The target is glutamate dehydrogenase, or possibly one domain of it: MSAKTDPTQLSSFLSYVTPSPTSPWGTYLSQVDRVIPYLGHLGKWAETLKRPKRALIVDVPIEMDDGSVRHFEGFRVQHNLSRGPGKGGVRYHPDVTLEEVMALSAWMTVKCAAVNLPYGGAKGGIRVDPKQLSQKELEKMTRRYTSEIGIIIGPQRDIPAPDVNTNGQIMAG

The starting binder is a nanobody, numbered sequentially along the chain shown: QVQLQESGGGLVQPGGSLRLSCAASGSVLFIDDMGWYRQPPGKQREWVATIEFFGGTKYADSVKGRFAISRDNAKNTVYLQMNDLKPEDTAVYYCNAKSLIDNSWGQGTQVTVSS

Predicted complex (target, then binder):
Amino acid sequence: MSAKTDPTQLSSFLSYVTPSPTSPWGTYLSQVDRVIPYLGHLGKWAETLKRPKRALIVDVPIEMDDGSVRHFEGFRVQHNLSRGPGKGGVRYHPDVTLEEVMALSAWMTVKCAAVNLPYGGAKGGIRVDPKQLSQKELEKMTRRYTSEIGIIIGPQRDIPAPDVNTNGQIMAG
Amino acid sequence: QVQLQESGGGLVQPGGSLRLSCAASGSVLFIDDMGWYRQPPGKQREWVATIEFFGGTKYADSVKGRFAISRDNAKNTVYLQMNDLKPEDTAVYYCNAKSLIDNSWGQGTQVTVSS
């Protein structure tokens, strides 16, 4: 399919997401067409930039502090054009979706390319409210998630890290 | 270089509402997070709200439930809807935009909540 990507007509492009003009993947697709001229030699790969290289959905079962077992959805997306370790954290948030993780991963690839940083985009996500977990539960979750995504960490290692900091206060100095 | 221009400030009575806007221009295509900070009289600048490029929002505790941040990526504009305003919200409000390598600030817009 070689048509120009239009966020209002996105549903047929990938079978596993249904983007809208304001959804994360729809927003990314809109932005790609605007930034292509600034990507130098990568511009000919525009259609490749509109597809993740790999997307993994995993179940993340953990034993809670009270002994019960709960299940969480985990995601890991590697974006194309990566030449080095994947760069990107793991988002812990109740609203995380595969589509959001795809968008975050892809946008990191584009941003790095625009400023000539040698990293490719990768992003993880776990659908959870981290404020409702103890520190011990978060550590268990991170270890289990890392184990579950291990099958797609090949010879080019991703660098997964927890982004438990929904402590998203961004202080200007 | 990113330039930011705030608008929408003014004088309002307690309980009232204002909508701030901030338009970005210049090298805008790689802006990630946009947000609002404020500097109350005689105090240091403090964070108010952030919106990520893909829509995630975060708020300071003092404004949760009263303020809503939004953005229009096509227009490179961020908004702050401020409801149920209190005298404590009186401040100069500053727009902020971040990319991988840059951190840009607007000149500020005055919001005064006066009984």

Everything said here about structure or binding is a model's prediction; nothing has been measured.

## Trial 1: V28T and L100E

The first template is the starting nanobody. Its Val28, in CDR1, makes no steady contact with the target, while Leu100, in CDR3, packs against the target's Lys111 and Cys112. Were the binder to take on V28T and L100E, the predicted result would be a large loss of binding. The model no longer places the binder with confidence, so no new contacts can be read. One possible reason is that L100E trades a greasy side chain for a charged one where the old residue packed on Cys112. The template stays as it is.

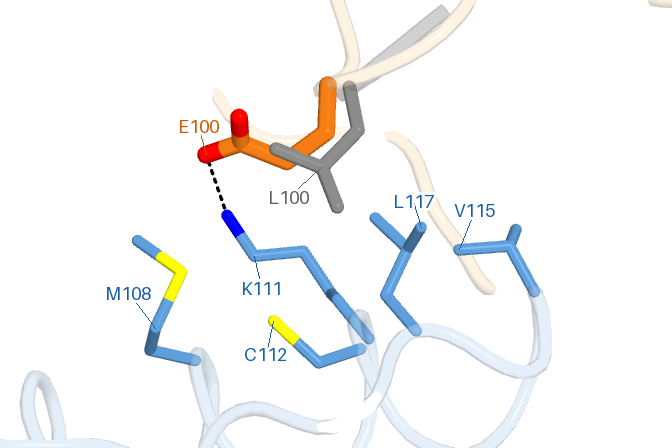
Close-up of L100E, with the old side chain in gray, the new one in orange and the target's Met108, Lys111, Cys112, Val115 and Leu117 in blue. Dashes in these pictures mark polar contacts in a single prediction; a bond that most other predictions lack is treated as absent in the text.

## Trial 2: D33Y and K58T

Asp33 sits in CDR1 and Lys58 in CDR2. Neither has a steady contact with the target in the template. Relative to the running best, D33Y with K58T is predicted to make the binder a poorer binder of the target. The pose is again too uncertain to show what Tyr33 or Thr58 would touch. Since neither original residue holds the target, the contacts do not explain the drop, and the two mutations cannot be told apart. Neither is kept.

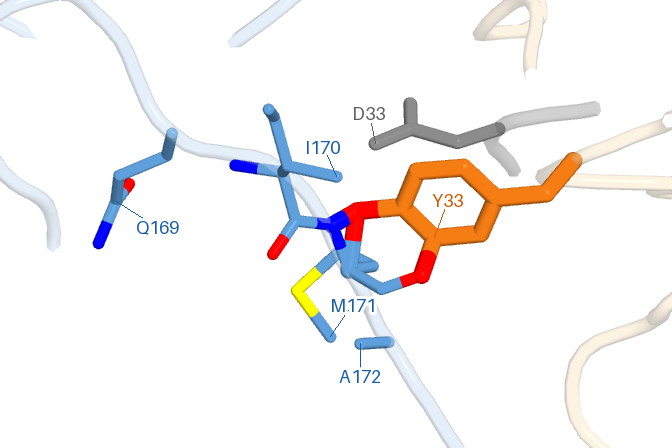
Close-up of D33Y, with the target's Gln169, Ile170, Met171 and Ala172.

## Trial 3: D33W and F54L

Asp33 changes again, this time alongside Phe54 in CDR2. Phe54 has the widest set of contacts in the template: the target's Pro24, Thr27, Tyr28, Ala103, Leu104 and Trp107. Once D33W and F54L are introduced, the binder is predicted to become a much weaker one. No reliable pose emerges, so the new contacts stay unknown. Leucine is greasy but lacks the flat aromatic ring of phenylalanine, which may leave this largely nonpolar site less well filled. D33W could share the blame. The template is unchanged.

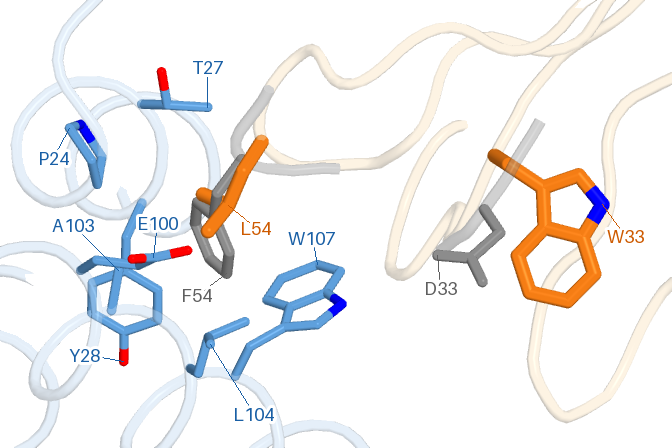
Close-up of F54L and D33W, with the target's Pro24, Thr27, Tyr28, Glu100, Ala103, Leu104 and Trp107.

## Trial 4: L29V and G56R

Leu29, in CDR1, makes a backbone hydrogen bond to the target's Gln31 and packs on Arg34, Val35 and Tyr38. Gly56, in CDR2, has no steady contact. What happens to predicted binding with L29V and G56R is that it goes up, by a large margin. Val29 keeps the backbone bond and the packing on Val35 and Tyr38. Arg56 forms a salt bridge with Glu100, hydrogen-bonds to the backbone of Asp95 and packs on His93, Asp95 and Glu100, though it also lies near the like-charged Arg91. The new charge pairing with Glu100 probably helps, but the trial does not separate the two mutations. Both carry forward into the new template.

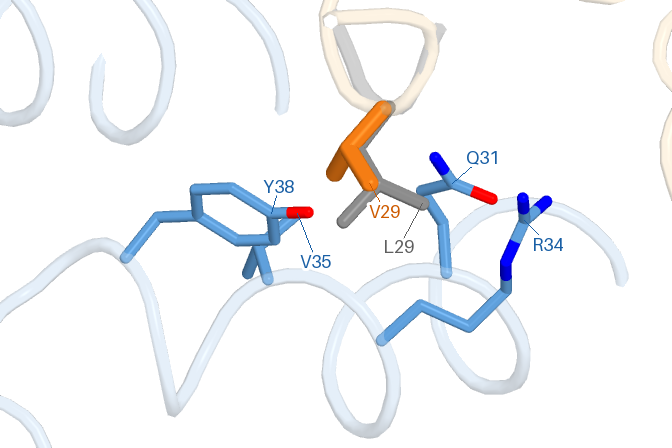
Close-up of L29V, with the target's Gln31, Arg34, Val35 and Tyr38.

## Trial 5: L100E and I101T

L100E returns, now on the new template. Leu100 still packs on the target's Lys111 and Cys112, and its CDR3 neighbor Ile101 only grazes Val115. Were the binder to take on L100E and I101T, the predicted result would be a large loss of binding. The model cannot settle on a pose, so the fate of Glu100 and Thr101 is unclear. As in the first trial, burying a charge where a greasy residue sat is a plausible cost, though I101T is not ruled out. Neither mutation is adopted.

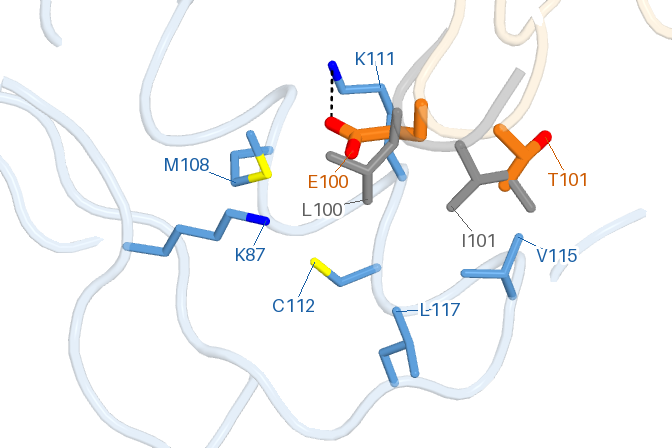
Close-up of L100E and I101T, with the target's Lys87, Met108, Lys111, Cys112, Val115 and Leu117.

## Trial 6: V28T and V29L

Val28 has only a glancing contact with the target's Arg34. Val29 makes its backbone hydrogen bond to Gln31 and packs on Val35 and Tyr38. Relative to the running best, V28T with V29L is predicted to make the binder a roughly equivalent binder of the target. Thr28 has no steady contact, while Leu29 keeps the backbone bond and packs on Arg34 and Tyr38. Valine and leucine are both greasy and similar in size, which may be why they swap so easily here. The template keeps Val28 and Val29.

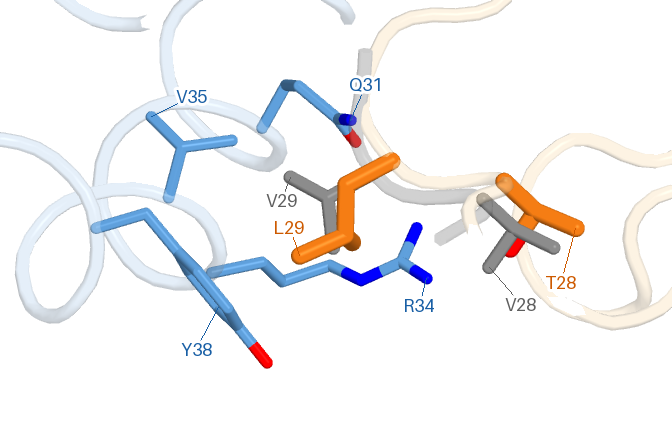
Close-up of V29L and V28T, with the target's Gln31, Arg34, Val35 and Tyr38.

## Trial 7: V29G and D32N

Val29 has the contacts just described. Asp32, also in CDR1, hydrogen-bonds to the target's Trp107 and both packs on and forms a salt bridge with Lys111. Once V29G and D32N are introduced, the binder is predicted to become much weaker. Its pose is not reliable enough to list new contacts. Glycine has no side chain to pack, and asparagine has no charge to pair with Lys111, so either change could contribute. The template stands.

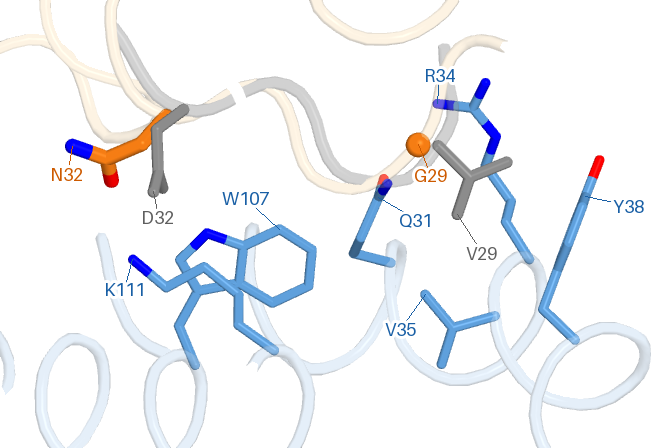
Close-up of V29G and D32N, laid onto the earlier design's pose, with the target's Gln31, Arg34, Val35, Tyr38, Trp107 and Lys111.

## Trial 8: I31Y and I101L

Both original residues sit at the margin of the interface: Ile31, in CDR1, lightly touches the target's Trp107, and Ile101 lightly touches Val115. What happens to predicted binding with I31Y and I101L is that it goes down sharply. No dependable pose is available for either new side chain. Such slight original contacts do not account for so large a drop, and the pair leaves open which mutation matters more. Neither is retained.

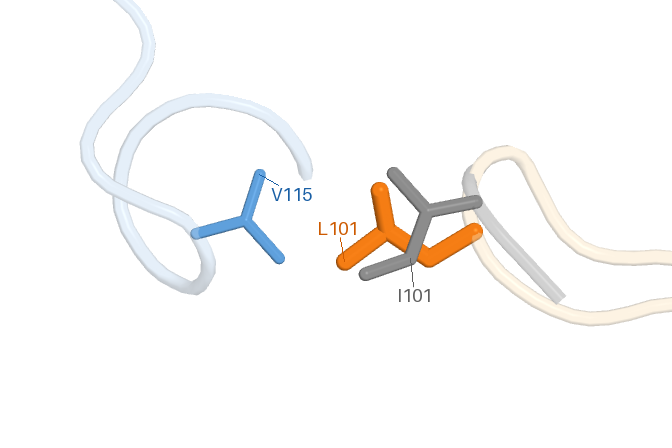
Close-up of I101L, laid onto the earlier design's pose, with the target's Val115.

## Trial 9: F53I and I101T

Phe53, in CDR2, packs on the target's Thr27 and Gln31, and Ile101 still only brushes Val115. Were the binder to take on F53I and I101T, the predicted result would be a plain improvement in binding. Ile53 packs on Gln31 and Trp107, while Thr101 has no steady contact. Elsewhere, Leu100 gives up its packing on Cys112. A compact, greasy isoleucine may suit the spot beside Trp107 better than the larger ring, but I101T could also contribute. Both mutations join L29V and G56R in the template.

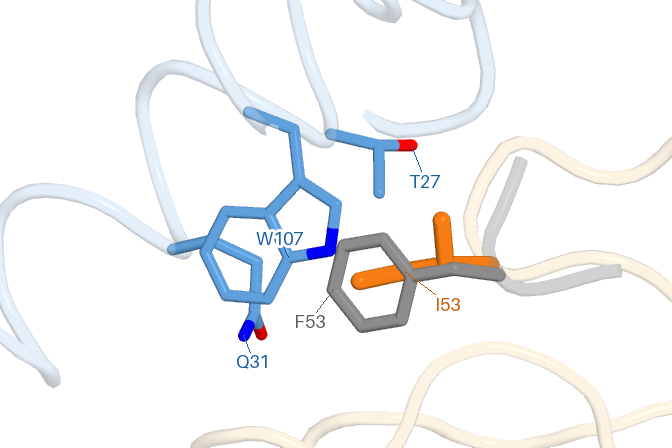
Close-up of F53I, with the target's Thr27, Gln31 and Trp107.

## Trial 10: F54V and R56Y

Phe54 retains its six target neighbors: Pro24, Thr27, Tyr28, Ala103, Leu104 and Trp107. Arg56 has its salt bridge to Glu100, its hydrogen bond to the backbone of Asp95 and its packing on His93 and Asp95. Relative to the running best, F54V with R56Y is predicted to make the binder a far poorer binder of the target. Val54 reaches only Pro24 and Leu104. Tyr56 packs on Arg91, His93 and Glu100 and hydrogen-bonds to Glu100. Val29 also loses its backbone bond to Gln31, although Phe30 gains one. Valine is probably too small to replace the phenylalanine, and tyrosine lacks arginine's charge. The template does not change.

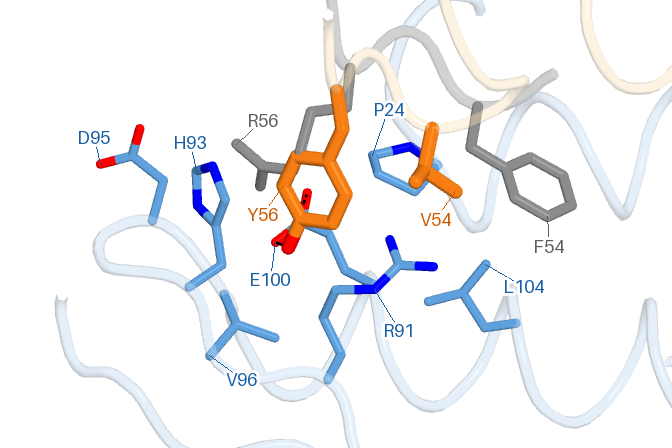
Close-up of F54V and R56Y, with the target's Pro24, Arg91, His93, Asp95, Val96, Glu100 and Leu104.

## Trial 11: I31Y and F54V

F54V comes back, paired with I31Y. Ile31 merely skims the target's Trp107, whereas Phe54 has its full set of contacts. Once I31Y and F54V are introduced, the binder is predicted to become much weaker. Tyr31 finds no steady contact, and Val54 packs on Pro24, Glu100 and Leu104 only. Leu100 and Thr101 gain packing on Cys112 and Val115, but Val29 loses its backbone bond to Gln31, and Asp32 loses its hydrogen bond to Trp107. The shrunken side chain at 54 is again a likely factor, with I31Y a possible second. Both are dropped.

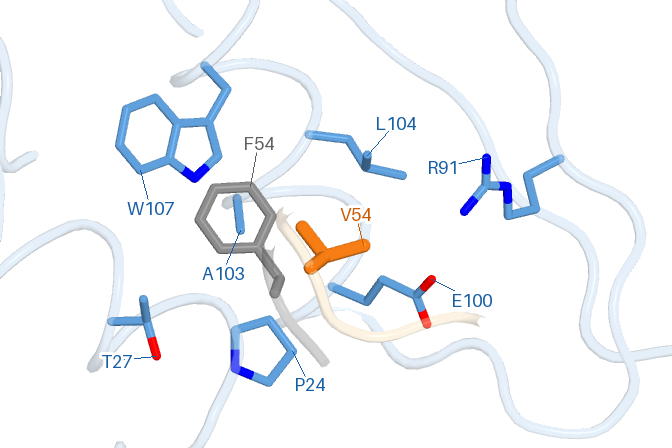
Close-up of F54V, with the target's Pro24, Thr27, Arg91, Glu100, Ala103, Leu104 and Trp107.

## Trial 12: V29L and D102E

Val29 now packs on the target's Arg34, Val35 and Tyr38 besides its backbone hydrogen bond to Gln31. Asp102, in CDR3, has no steady contact. What happens to predicted binding with V29L and D102E is that it stays about put. Leu29 reproduces every contact of Val29, and Glu102 remains free of the target; the only loss is Phe30's packing on Tyr38. Both mutations preserve the character of the side chain, greasy in one case and acidic in the other, which fits the small effect. The template remains the same.

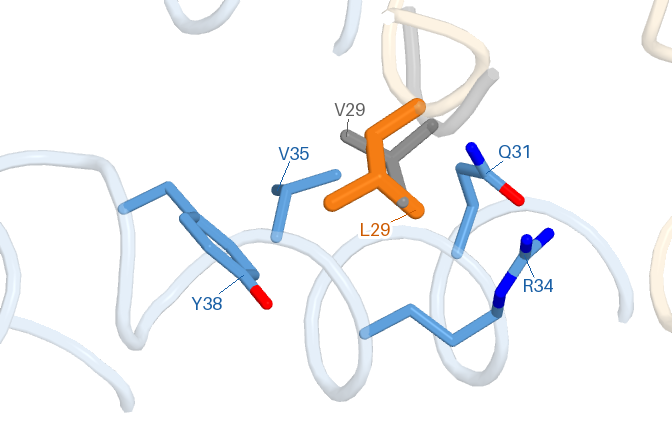
Close-up of V29L, with the target's Gln31, Arg34, Val35 and Tyr38.

## Trial 13: V29F and I53F

Here Val29 becomes aromatic, and Ile53, which packs on the target's Gln31 and Trp107, reverts to the starting phenylalanine. Were the binder to take on V29F and I53F, the predicted result would be a loss of binding. Phe29 keeps the backbone bond and all the packing of Val29. Phe53 packs on Thr27 and Gln31 but no longer on Trp107, and Phe30 loses Tyr38. The larger ring at 53 may fit less well beside Trp107, though V29F is not cleared. Val29 and Ile53 stay.

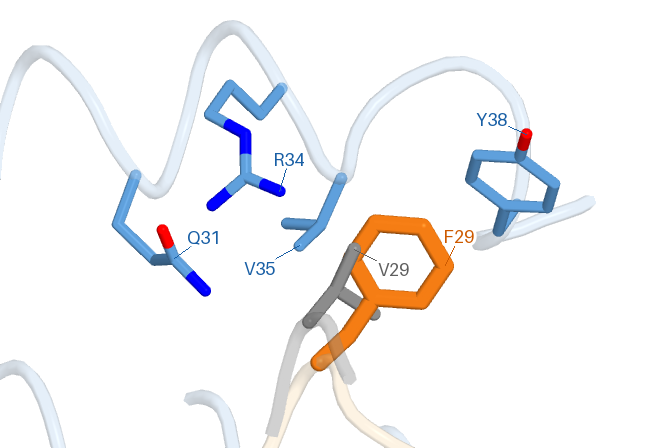
Close-up of V29F, with the target's Gln31, Arg34, Val35 and Tyr38.

## Trial 14: D32E and R56N

Asp32 has its hydrogen bond to the target's Trp107 and its salt bridge to Lys111; Arg56 pairs with Glu100 and also holds His93 and Asp95. Relative to the running best, D32E with R56N is predicted to make the binder a poorer binder of the target. Glu32 keeps both polar contacts and also packs on Trp107. Asn56 is left with just a hydrogen bond to Glu100. Losing arginine's positive charge, and with it the salt bridge, is the likelier cause, though D32E may matter too. The template is kept.

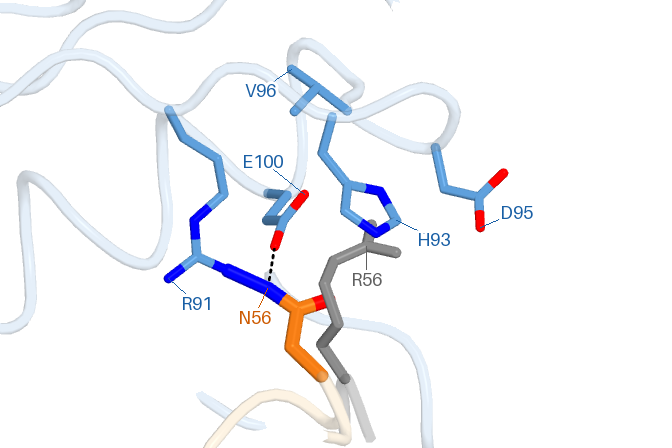
Close-up of R56N, with the target's Arg91, His93, Asp95, Val96 and Glu100.

## Trial 15: I31V and T101N

Ile31 lightly touches the target's Trp107, and Thr101 has no steady contact. Once I31V and T101N are introduced, the binder is predicted to become neither clearly tighter nor clearly weaker. Val31 has the same light touch, and Asn101 still makes no steady contact. Phe30 loses its packing on Trp107 and Asp32 its packing on Lys111, with little apparent cost. Both mutations are modest in size and polarity at positions that contribute little contact, which may explain the result. They are not carried forward.

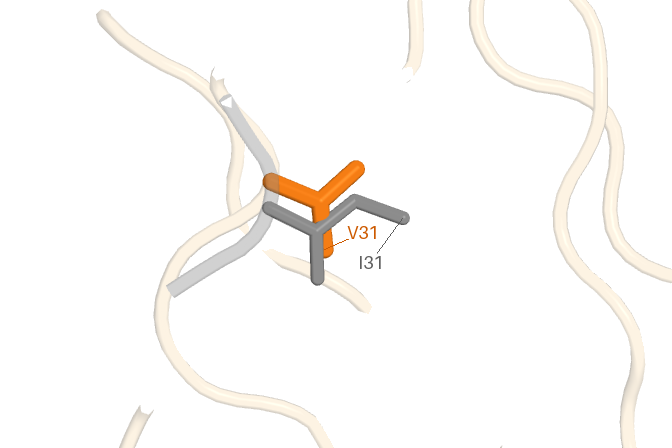
Close-up of I31V, with no target residue close enough to be drawn.

## Trial 16: F30H and L100F

Phe30, in CDR1, packs on the target's Val35, Tyr38, Trp107 and Ala114, while Leu100 packs on Lys111. What happens to predicted binding with F30H and L100F is that it goes down. His30 packs on Ala114 alone. Phe100 holds Lys111 and adds Val115 and Leu117. The backbone bonds from Val29 to Gln31 and from Asn73 to Arg34 are both lost. Histidine is more polar than phenylalanine and may suit this mostly greasy patch less well; the extra contacts of Phe100 do not make up the difference. The template is unaltered.

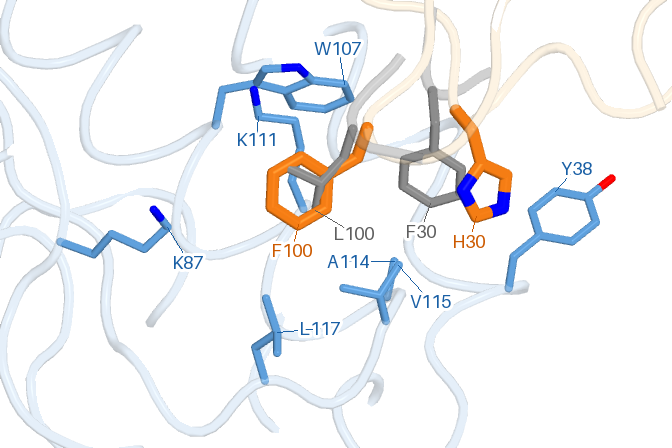
Close-up of L100F and F30H, with the target's Tyr38, Lys87, Trp107, Lys111, Ala114, Val115 and Leu117.

## Trial 17: V29L and I53V

Val29 has its backbone bond to the target's Gln31 and its packing on Arg34, Val35 and Tyr38; Ile53 packs on Gln31 and Trp107. Were the binder to take on V29L and I53V, the predicted result would be a loss of binding. Leu29 keeps the packing but not the backbone bond. Val53 makes only light contact with Thr27, Gln31 and Trp107, while Asn73 gains packing on Gln31. Because V29L made little difference in two earlier pairs, the smaller side chain at 53 is the stronger suspect. Neither mutation is taken up.

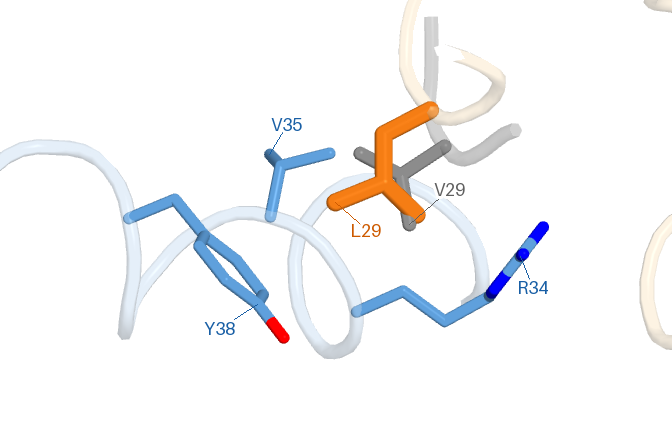
Close-up of V29L, with the target's Arg34, Val35 and Tyr38.

## Trial 18: F54Y and L100V

Phe54 still packs on its six target residues, and Leu100 on Lys111. Relative to the running best, F54Y with L100V is predicted to make the binder a far poorer binder of the target. Yet Tyr54 keeps all six neighbors and adds a hydrogen bond to Gln31, and Val100 packs on both Lys111 and Val115. Val29 loses its backbone bond to Gln31, and Ile53 its packing there. Those losses may contribute, but the contacts do not fully explain so large a drop. The template is left as it was.

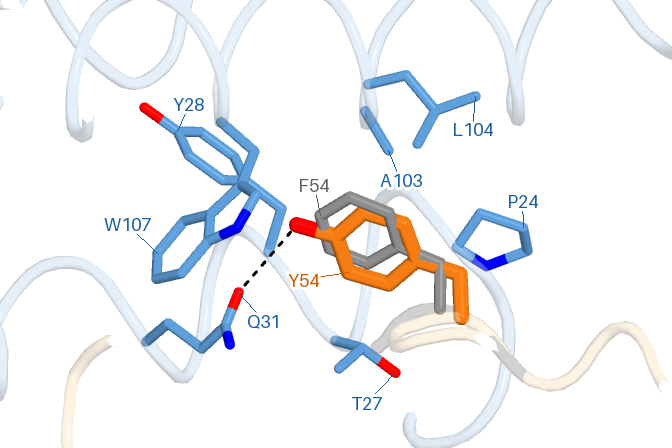
Close-up of F54Y, with the target's Pro24, Thr27, Tyr28, Gln31, Ala103, Leu104 and Trp107.

## The resulting design

The best design overall is the template set in trial 9, which carries L29V, G56R, F53I and I101T. It is predicted to bind far better than the starting nanobody, with moderate confidence in the modelled interface: QVQLQESGGGLVQPGGSLRLSCAASGSVVFIDDMGWYRQPPGKQREWVATIEIFGRTKYADSVKGRFAISRDNAKNTVYLQMNDLKPEDTAVYYCNAKSLTDNSWGQGTQVTVSS

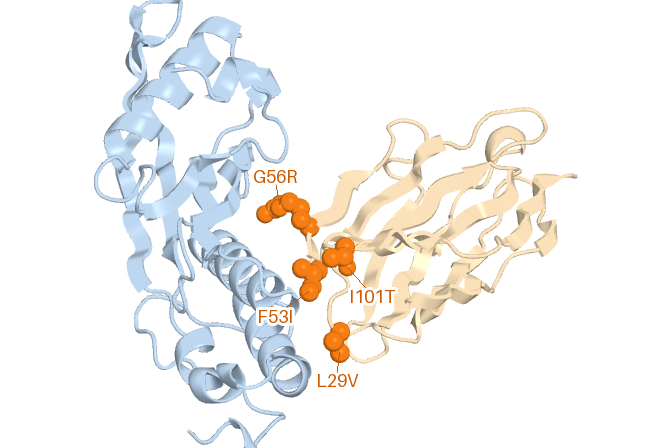
The whole complex, with the target in pale blue, the binder in pale orange and the side chains that differ from the start as orange spheres.

## What this target wants from a binder

The predictions favor a greasy, aromatic center flanked by charges that match the target's. Phe54 is the clearest anchor, packed among Pro24, Thr27, Tyr28, Ala103, Leu104 and Trp107. Leucine, valine and even tyrosine there all coincide with large predicted losses, though always beside another mutation. Phe30 also appears best left aromatic, on the evidence of one paired trial with histidine.

Position 53 favors isoleucine: phenylalanine and valine each accompany a decline. Position 29 accepts valine or leucine, which pack on the target while the backbone can bond to Gln31; glycine and phenylalanine fare worse in their pairs. At 100, leucine is the safest choice. Glutamate coincides with a large loss twice, and phenylalanine and valine do no better than leucine in their pairs.

Among the charges, Arg56 suits the acidic Glu100, and both tyrosine and asparagine come with losses there. Asp32 pairs with Lys111, so an acidic residue is the sensible choice; neutral asparagine accompanies a large loss, and the glutamate trial is clouded by R56N. Glu52 forms a salt bridge with Arg91 in the model, but it is never varied, so its importance is untested.

Light contact does not mean freedom to change. Tyrosine at 31 appears in two large losses, while valine there is tolerated. Replacing Asp33 with a large aromatic residue goes badly twice, for reasons the contacts do not show. Position 101 tolerates threonine or asparagine. Overall, the predictions favor keeping the aromatic anchor, matching the charges and avoiding an acid at 100. Since every trial changes two residues at once, testing these mutations singly would be the natural next step.